# Editing a minibinder against a cupin domain protein

The target was an (S)-ureidoglycine aminohydrolase cupin domain-containing protein from Pteridaceae, and the starting design was a 63-residue minibinder. Every structure here was generated by a model, and every effect on binding was predicted from those structures rather than measured.

Target sequence: MSVSSVQHLSGAPLKLGAPSCTARTSKVRRNCGSVVYARERPSVEKLYRIFVEKNITQERANELGVQRWHRWESGKSCHDFKWEVDEQVYITKGRIEVKPLDCPYSTYFYAGDLVRFPKWLVATLTIEKDYEHRYRFLAYGEGEE

Starting design: SEELREIGRLLNALFAKEQAEHGKLSPEQYKADQSFFVATLDYVRENPEAFLAVKRALERAIQ

Co-folded model of the target and the binder:
């Protein structure tokens, strides 16, 4: 079977009443001598099990063989994606904003970042302009590759 | 399992080869490649006796 007959969802934004999470306020501060609870929330990455190695060396990229992975590129776009399998992504150009479903915050990944997205993650992917990454899907049970 | 990892590597290689031959990948094609990857792995997991046949078919498609 040729993969050329399959399709991907275009970058059109989903307009269903998904909750907005642009402004997050999470904690009441107390001034009566008790410990002030600074916002120490886990990063979006930790909450959603997104593993990132930021700005990896060329040596590491070469060891992974990223030049042999699939390539995807996009201009300005916004679309939803559901990972049905773990995916490893190496960003070569630009920036992608990832906002998980039901999350008040986005996280951002940039050229040079190696990111692993877990199976079942659902997120809105926003790209402002010229973006490119290399990617591969990971077979079941692959944890640290 | 080691067999599923090998099928996964071959699927990724196939996608990369076909992309080089067919140009820009649409978001729809990206999602469909994901679905094909999953379906093929599920098939081999559910039918272990098919491993060698699937492996050989993927190797032929990649050459």
């Amino acid at each position: 079977m040729s993969v050329s007959s399959v399709q991907h969802l275009s970058g059109a934004p989903l307009k269903l009443g998904a909750p907005s999470c642009t402004a997050r306020t999470s904690k009441v501060r107390r001034n009566c001598g008790s410990v002030v609870y600074a916002r120490e929330r886990p990063s979006v990455e930790k909450l959603y099990r997104i593993f990132v190695e930021k700005n990896i060396t060329q040596e590491r990229a070469n060891e992974l063989g990223v030049q042999r992975w699939h390539r995807w590129e996009s201009g300005k776009s916004c679309h939803d994606f559901k990972w049905e399998v773990d995916e490893q992504v190496y960003i070569t150009k630009g920036r992608i904003e990832v906002k998980p479903l039901d999350c008040p915050y986005s996280t951002y990944f940039y050229a040079g970042d190696l990111v692993r997205f877990p199976k079942w993650l659902v997120a809105t992917l926003t790209i402002e302009k010229d973006y490119e990454h290399r990617y591969r899907f990971l077979a079941y049970g692959e944890g640290e590759e | 399992s080691e067999e599923l990892r090998e099928i996964g590597r071959l699927l990724n290689a196939l996608f990369a080869k076909e992309q080089a031959e067919h140009g820009k990948l649409s978001p729809e094609q990206y999602k469909a490649d994901q679905s094909f990857f999953v379906a093929t792995l599920d098939y081999v997991r559910e039918n272990p006796e098919a491993f060698l046949a699937v492996k050989r078919a993927l190797e032929r498609a990649i050459q």

The design laid two helices and their connecting loop against a site made largely of strands. On the first helix, Asn12, Phe15, Ala16 and Gln19 lay around the target's His70, Arg71 and Phe137, while Leu25 in the loop met the target's Trp72. On the second, Tyr30, Lys31 and Gln34 faced an aromatic-rich stretch that included the target's Phe81, Trp83 and Tyr135. Phe37, Val38, Leu41 and Arg45 continued over the target's loops around Val85 and Ala139.

Each step edited the best design so far, the incumbent, and was compared with it. All edits were in the binder, and residues numbered above 63 belong to the target.

Step 1. Glu3Arg in the first helix and Gln29His in the second replaced residues that had no steady contact with the target. Predicted affinity increased, and the variant became the incumbent. Neither new side chain made a steady contact either, and the binder's Leu25 lost touch with the target's Tyr135, so the contacts did not explain the gain.

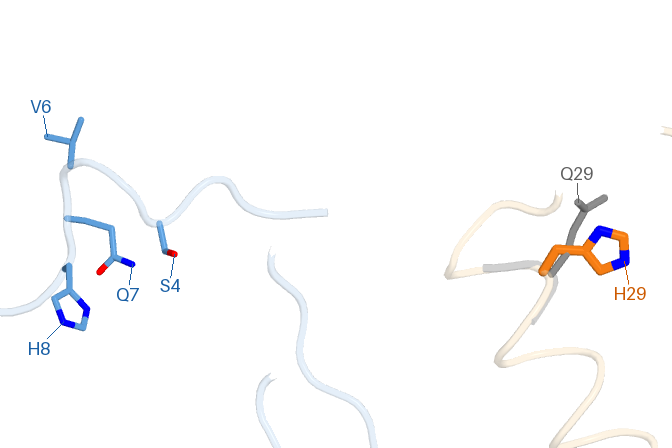
Gln29His with the target's Ser4, Val6, Gln7 and His8, the close-ups showing the old side chain in gray, the new one in orange and target residues in blue. The close-ups each come from a single predicted structure, whose polar contacts are dashed; a bond that most other predictions lack is treated as absent in the text.

Step 2. Leu4Phe and Phe15Val both fell in the first helix, where Leu4 had rested against the target's Tyr140 and Phe15 against His70 and Phe137. The variant was a poorer predicted binder and was dropped. Phe4 only grazed Ala139 and Tyr140, while Val15 kept His70 but no longer reached Phe137. Valine was probably too short to span the two rings, although either edit could have caused the decline.

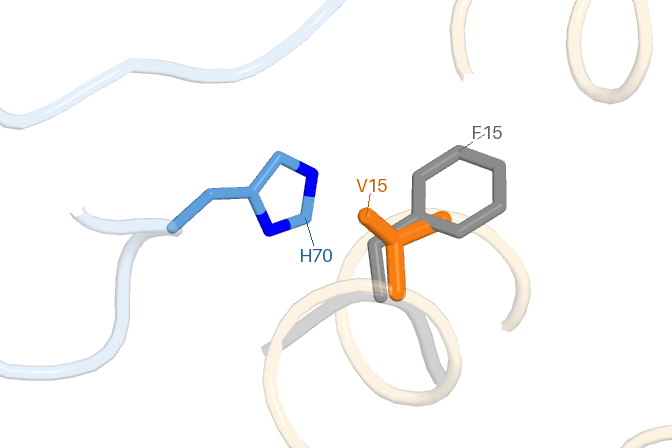
Phe15Val beside the target's His70, with the old binder laid onto the new pose.

Step 3. Asn12Leu changed a first-helix residue that lay against the target's Arg136 and hydrogen-bonded to the backbone of Phe137. This single edit was predicted to be severely damaging, and the incumbent stayed. The variant could not be placed reliably on the target. Leucine is close to asparagine in size but has no side-chain amide, which suggested that this position needed a polar partner for the target's backbone.

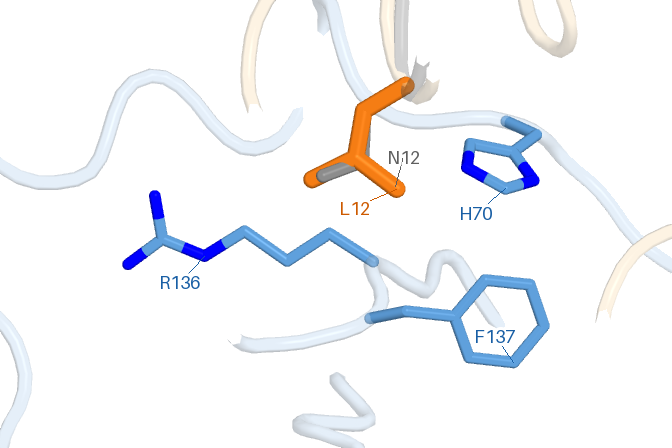
Asn12Leu laid onto the earlier pose, with the target's His70, Arg136 and Phe137.

Step 4. Ala16Gly, Leu25Gly, Gln34Ser and Arg45Asp were made together. Ala16 had touched the target's His70, while Leu25 and Arg45 had each contacted and hydrogen-bonded to an aromatic residue, Trp72 and Tyr140 respectively. Gln34 had lain among Phe81, Trp83, Glu84, Val85 and Phe137, bonding to the backbone of Lys82 and Glu84. The variant scored far below the incumbent and was discarded. The pose shifted, both glycines merely brushed the target, Ser34 retained only Phe137, and Asp45 held nothing steadily. Shortening side chains across the interface probably removed too much contact, though no one edit could be blamed.

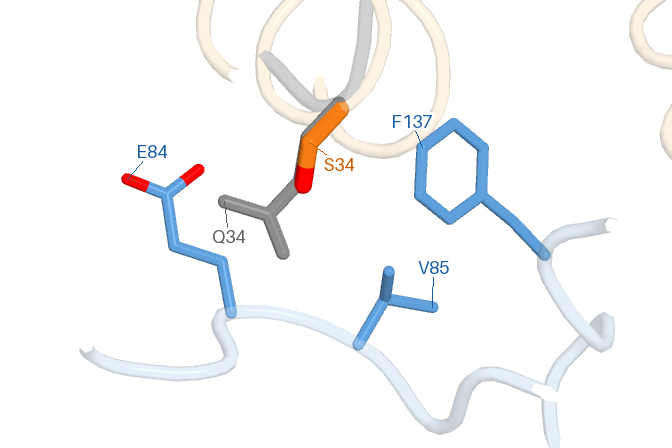
Gln34Ser with the target's Glu84, Val85 and Phe137, the old binder laid onto the new pose.

Step 5. Tyr30Val replaced a second-helix residue nestled among the target's Trp72, Phe81, Glu87, His133, Tyr135 and Phe137, with hydrogen bonds to Glu87 and His133. Predicted affinity decreased sharply, so Tyr30 was kept. Val30 still touched Trp72, Phe81 and Tyr135, but lost the other contacts and the hydrogen bonds. Tyrosine seemed to suit this pocket by offering a ring to its aromatic walls and a hydroxyl to its polar groups. Valine removed both features, leaving their separate contributions unknown.

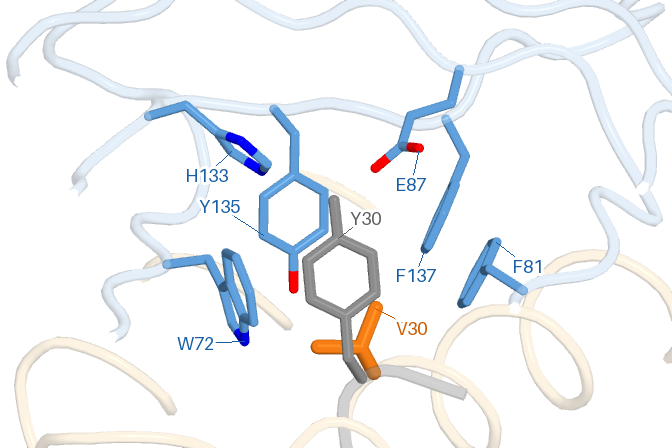
Tyr30Val among the target's Trp72, Phe81, Glu87, His133, Tyr135 and Phe137.

Step 6. Gln19Asp and Lys31Gln altered residues that hydrogen-bonded to the target's backbone, Gln19 at Arg71 and Lys31 at Asp80. Lys31 also leaned on Phe81. The pair was predicted to be tolerated, with no clear gain, and the incumbent remained. Asp19 lay against His70 instead of Arg71, while Gln31 kept Phe81 and bonded to the backbone of Lys82. The original bonds appeared replaceable, perhaps because other contacts compensated.

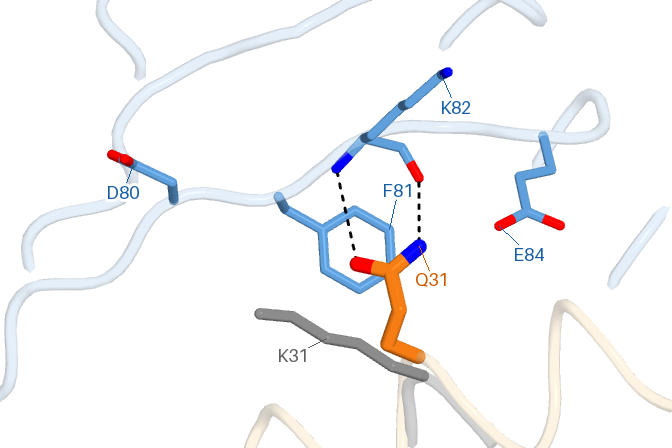
Lys31Gln near the target's Asp80, Phe81, Lys82 and Glu84.

Step 7. Pro27Phe changed a residue early in the second helix that only skimmed the target's Trp72. The variant scored above the incumbent and took its place. Phe27 reached Trp72, His79, Phe81 and Leu125. The large ring probably covered aromatic and hydrophobic surface that proline had left open, and because the edit came alone, the gain could be assigned to it.

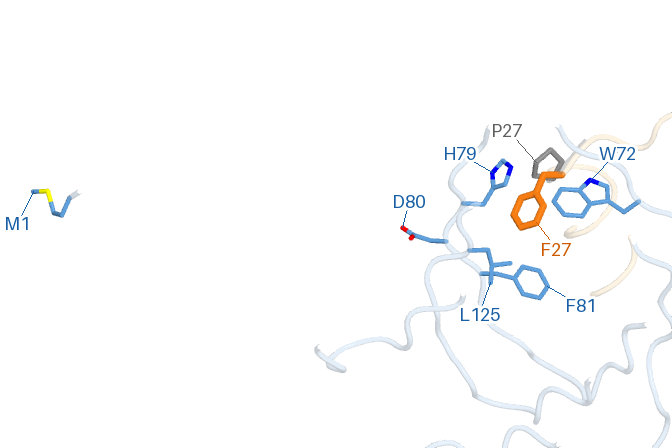
Pro27Phe with the target's Trp72, His79, Phe81 and Leu125.

Step 8. Arg9Tyr, Asn12Trp, Tyr30Phe and Phe37Ala spanned both helices. Arg9 had just reached the target's Glu142, Asn12 had bonded to the backbone of Phe137, and Tyr30 to Glu87 and His133. Phe37 had covered Val85, Phe137, Leu138 and Ala139. The variant was expected to be a much weaker binder and was set aside. No dependable pose emerged. Losing Asn12 may have been enough, given step 3, but the missing hydroxyl at 30 and ring at 37 were also plausible causes.

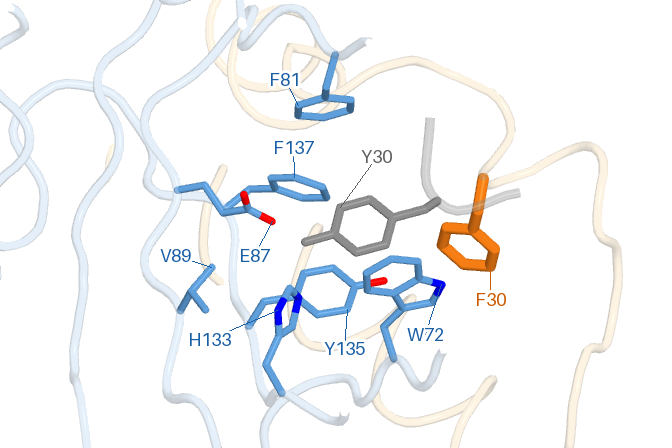
Tyr30Phe laid onto the earlier pose, with target residues including Trp72, Glu87, His133 and Tyr135.

Step 9. Lys24Pro and Leu25Val changed the loop, His29Gln restored a starting residue, and Gln34Met changed the second helix. Lys24 had touched the target's Glu73, Leu25 had held Trp72, and His29 had no steady partner. Gln34 had bonded to the backbone of Lys82 and Glu84. The combination was predicted to be advantageous and became the incumbent, carrying Arg3 and Phe27 forward. Met34 kept glutamine's contacts with Phe81, Trp83, Glu84, Val85 and Phe137 without its hydrogen bonds, and the binder's Ser35 gained a bond to Glu84. Pro24 and Gln29 made no steady contact, and Val25 made only faint ones. Methionine may have suited the largely hydrophobic patch, or proline may have stiffened the loop, but neither effect was isolated.

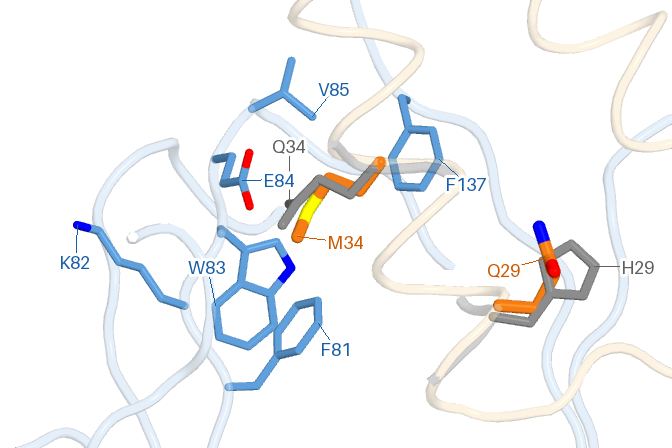
Gln34Met and His29Gln with the target's Phe81 through Val85 and Phe137.

Step 10. Met34Glu and Ser35Lys placed charges where Met34 had filled that patch and Ser35 had bonded to the target's Glu84. The variant scored below the incumbent and was not kept. Glu34 bonded to the backbone of Glu84 but lost Phe81 and Trp83, and Lys35 found no steady partner. A carboxylate beside hydrophobic residues and the acidic Glu84 was probably unfavorable, though the lost serine bond may also have mattered.

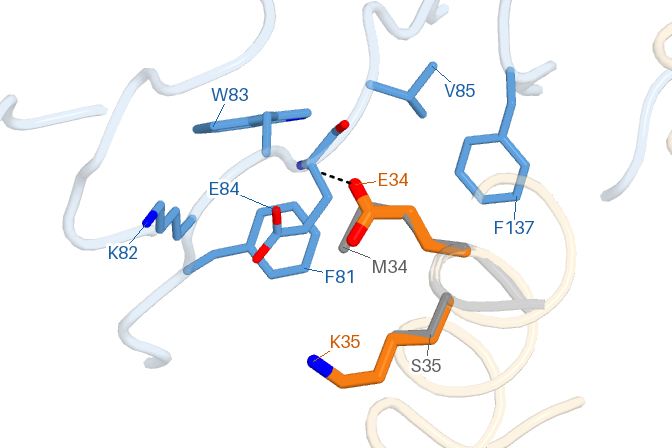
Met34Glu and Ser35Lys with the target's Phe81 through Val85 and Phe137.

Step 11. Phe27Trp and Met34Phe enlarged a residue lying on the target's Trp72, His79 and Phe81, and another lying between Phe81, Val85 and Phe137. The result was a far poorer predicted binder, and the incumbent held. Its placement on the target was uncertain, so no new contacts could be trusted. One or both rings may have been too bulky, particularly at 34, where a rigid ring replaced a flexible chain.

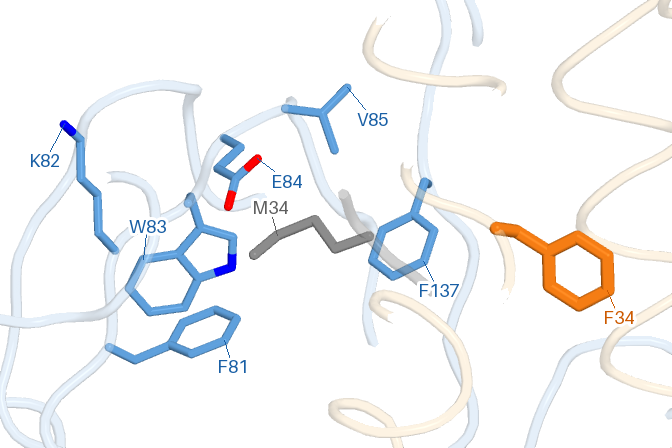
Met34Phe laid onto the earlier pose, with the target's Phe81 through Val85 and Phe137.

Step 12. Phe27Leu, Lys31Gln, Met34Gln and Ala39Gly all lay in the second helix. Phe27, Lys31 and Met34 had each touched the target's Phe81, whereas Ala39 had no steady contact. Predicted affinity decreased, and the edits were dropped. Leu27 kept His79 and Phe81 but lost Trp72, Gln31 stayed on Phe81, and Gln34 regained its bonds to the target's backbone. Gly39 made no steady contact, but glycine tends to destabilize helices and could have contributed indirectly.

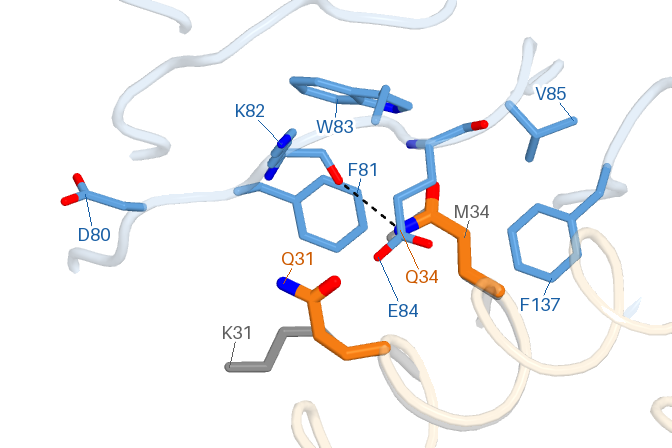
Met34Gln and Lys31Gln with the target's Asp80 through Val85 and Phe137.

Step 13. Gln19Asp, Phe27Leu, Lys31Gln and Asp33Gln came together. Gln19 had touched the target's His70 and bonded to the backbone of Arg71, Phe27 had covered Trp72, His79 and Phe81, Lys31 had met Phe81, and Asp33 had grazed Phe137. The variant scored about level with the incumbent, which stayed. Asp19 formed a salt bridge with Arg71, Leu27 kept the ring's partners, and Gln33 hydrogen-bonded to Tyr135, while Gln31 drew back from Phe81. Leucine seemed an adequate hydrophobic substitute here, and the new polar bonds brought no net predicted benefit.

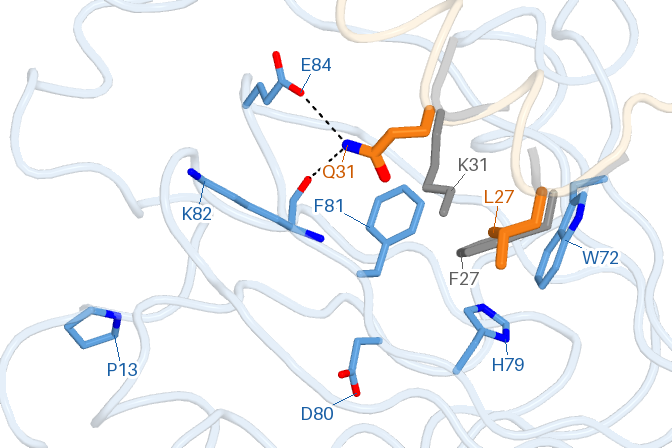
Phe27Leu and Lys31Gln with target residues including Trp72, His79, Asp80 and Phe81.

Step 14. Pro24Lys, Val25Leu, Phe27Pro and Met34Gln restored starting residues. Pro24 and Val25 had made little or no contact, while Phe27 and Met34 had covered the patches on either side of the target's Phe81. This variant was expected to be a much weaker binder and was discarded. Leu25 and Gln34 recovered their hydrogen bonds, but Pro27 had no steady contact and the binder's Ser35 lost its bond to Glu84. Uncovering the patch at 27 was a likely contributor, consistent with step 7, although the other reversals may have added to the loss.

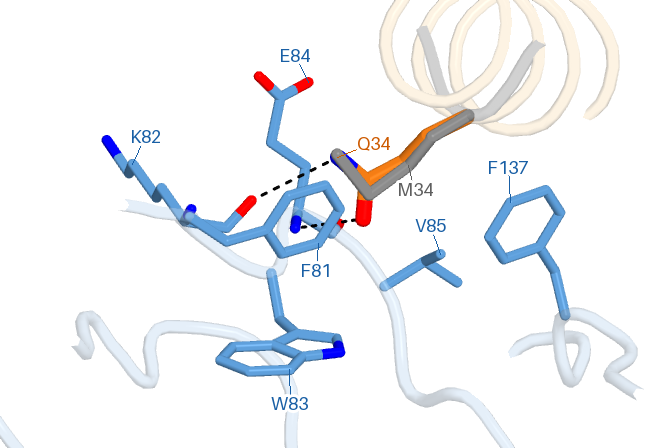
Met34Gln with the target's Phe81 through Val85 and Phe137.

Step 15. Arg5Glu, Ala16Arg, Tyr30Phe and Phe37Ile were combined. Arg5 had touched the target's Glu142, Ala16 had sat loosely by Arg68, Trp69 and His70, Tyr30 had bonded to Glu87 and His133, and Phe37 had covered Val85 and Phe137 through Ala139. The set was predicted to be highly damaging and was not adopted. The model found no convincing arrangement for the complex. Glu5 and Arg16 could each have met a like charge, and, as in step 8, the hydroxyl at 30 and the ring at 37 vanished together, so the cause remained open.

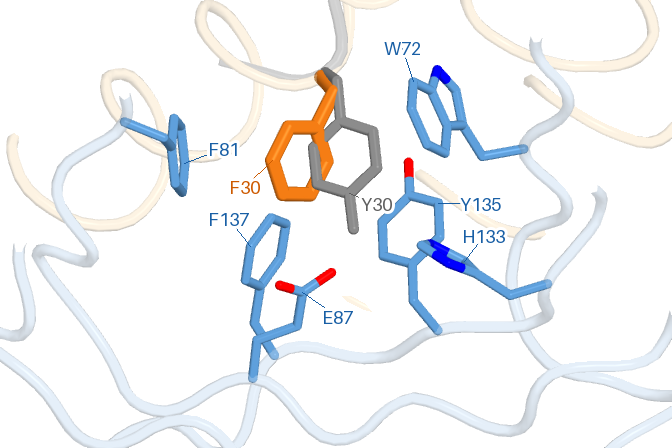
Tyr30Phe with the target's Trp72, Phe81, Glu87, His133, Tyr135 and Phe137.

Step 16. Phe27Leu and Met34Gln replaced the ring on the target's Trp72, His79 and Phe81 and the methionine beside Trp83 and Val85. Predicted affinity was essentially unchanged, and the incumbent was retained. Leu27 touched only His79, while Gln34 kept methionine's contacts and added bonds to the backbone of Lys82 and Glu84. Methionine therefore seemed dispensable. The comparison also cast suspicion on Ala39Gly in step 12, since that step's other edits were tolerated here or in step 13.

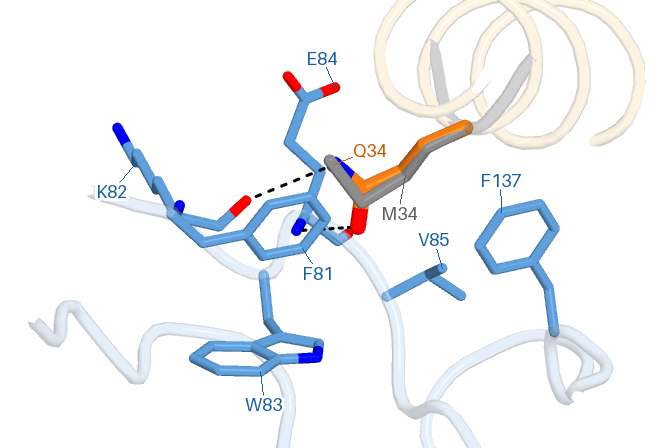
Met34Gln beside the target's Phe81, Lys82, Trp83, Glu84, Val85 and Phe137.

The best design overall came from step 9. It carried Glu3Arg, Lys24Pro, Leu25Val, Pro27Phe and Gln34Met, had a confidently modelled interface, and was a far better predicted binder than the start.

Final design: SERLREIGRLLNALFAKEQAEHGPVSFEQYKADMSFFVATLDYVRENPEAFLAVKRALERAIQ

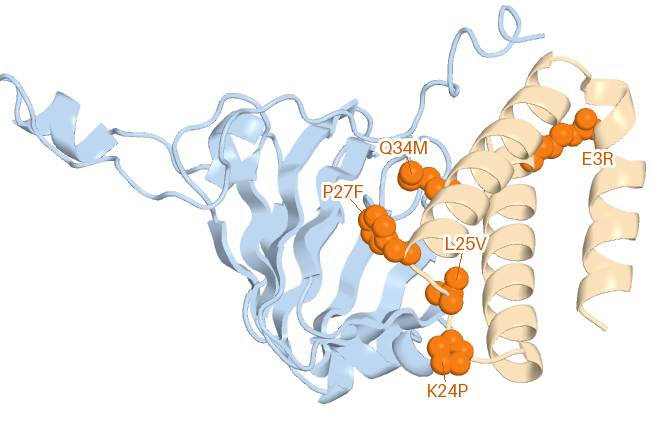
The final complex, with the target in pale blue, the binder in pale orange and side chains that differ from the start as orange spheres.

For this target, the predictions most clearly favored three binder residues: Asn12 bonding to the backbone of the target's Phe137, Tyr30 filling the aromatic pocket and bonding to Glu87 and His133, and Phe27 covering Trp72, His79 and Phe81. Leucine could stand in at 27 in some combinations. At 34 they favored a long, flexible, uncharged side chain, either methionine or glutamine. With less certainty, because these positions changed only alongside others, they favored keeping Phe15 and Phe37 against the target's Phe137, Ser35 near Glu84, and Arg5 and Arg9 near Glu142. Positions 19 and 31 accepted other polar residues.

The predictions argued against hydrophobic replacements for Asn12, a small residue at 30 and proline at 27. From combined edits only, they also cautioned against serine, glutamate or phenylalanine at 34, tryptophan at 27, and glycine within the helices.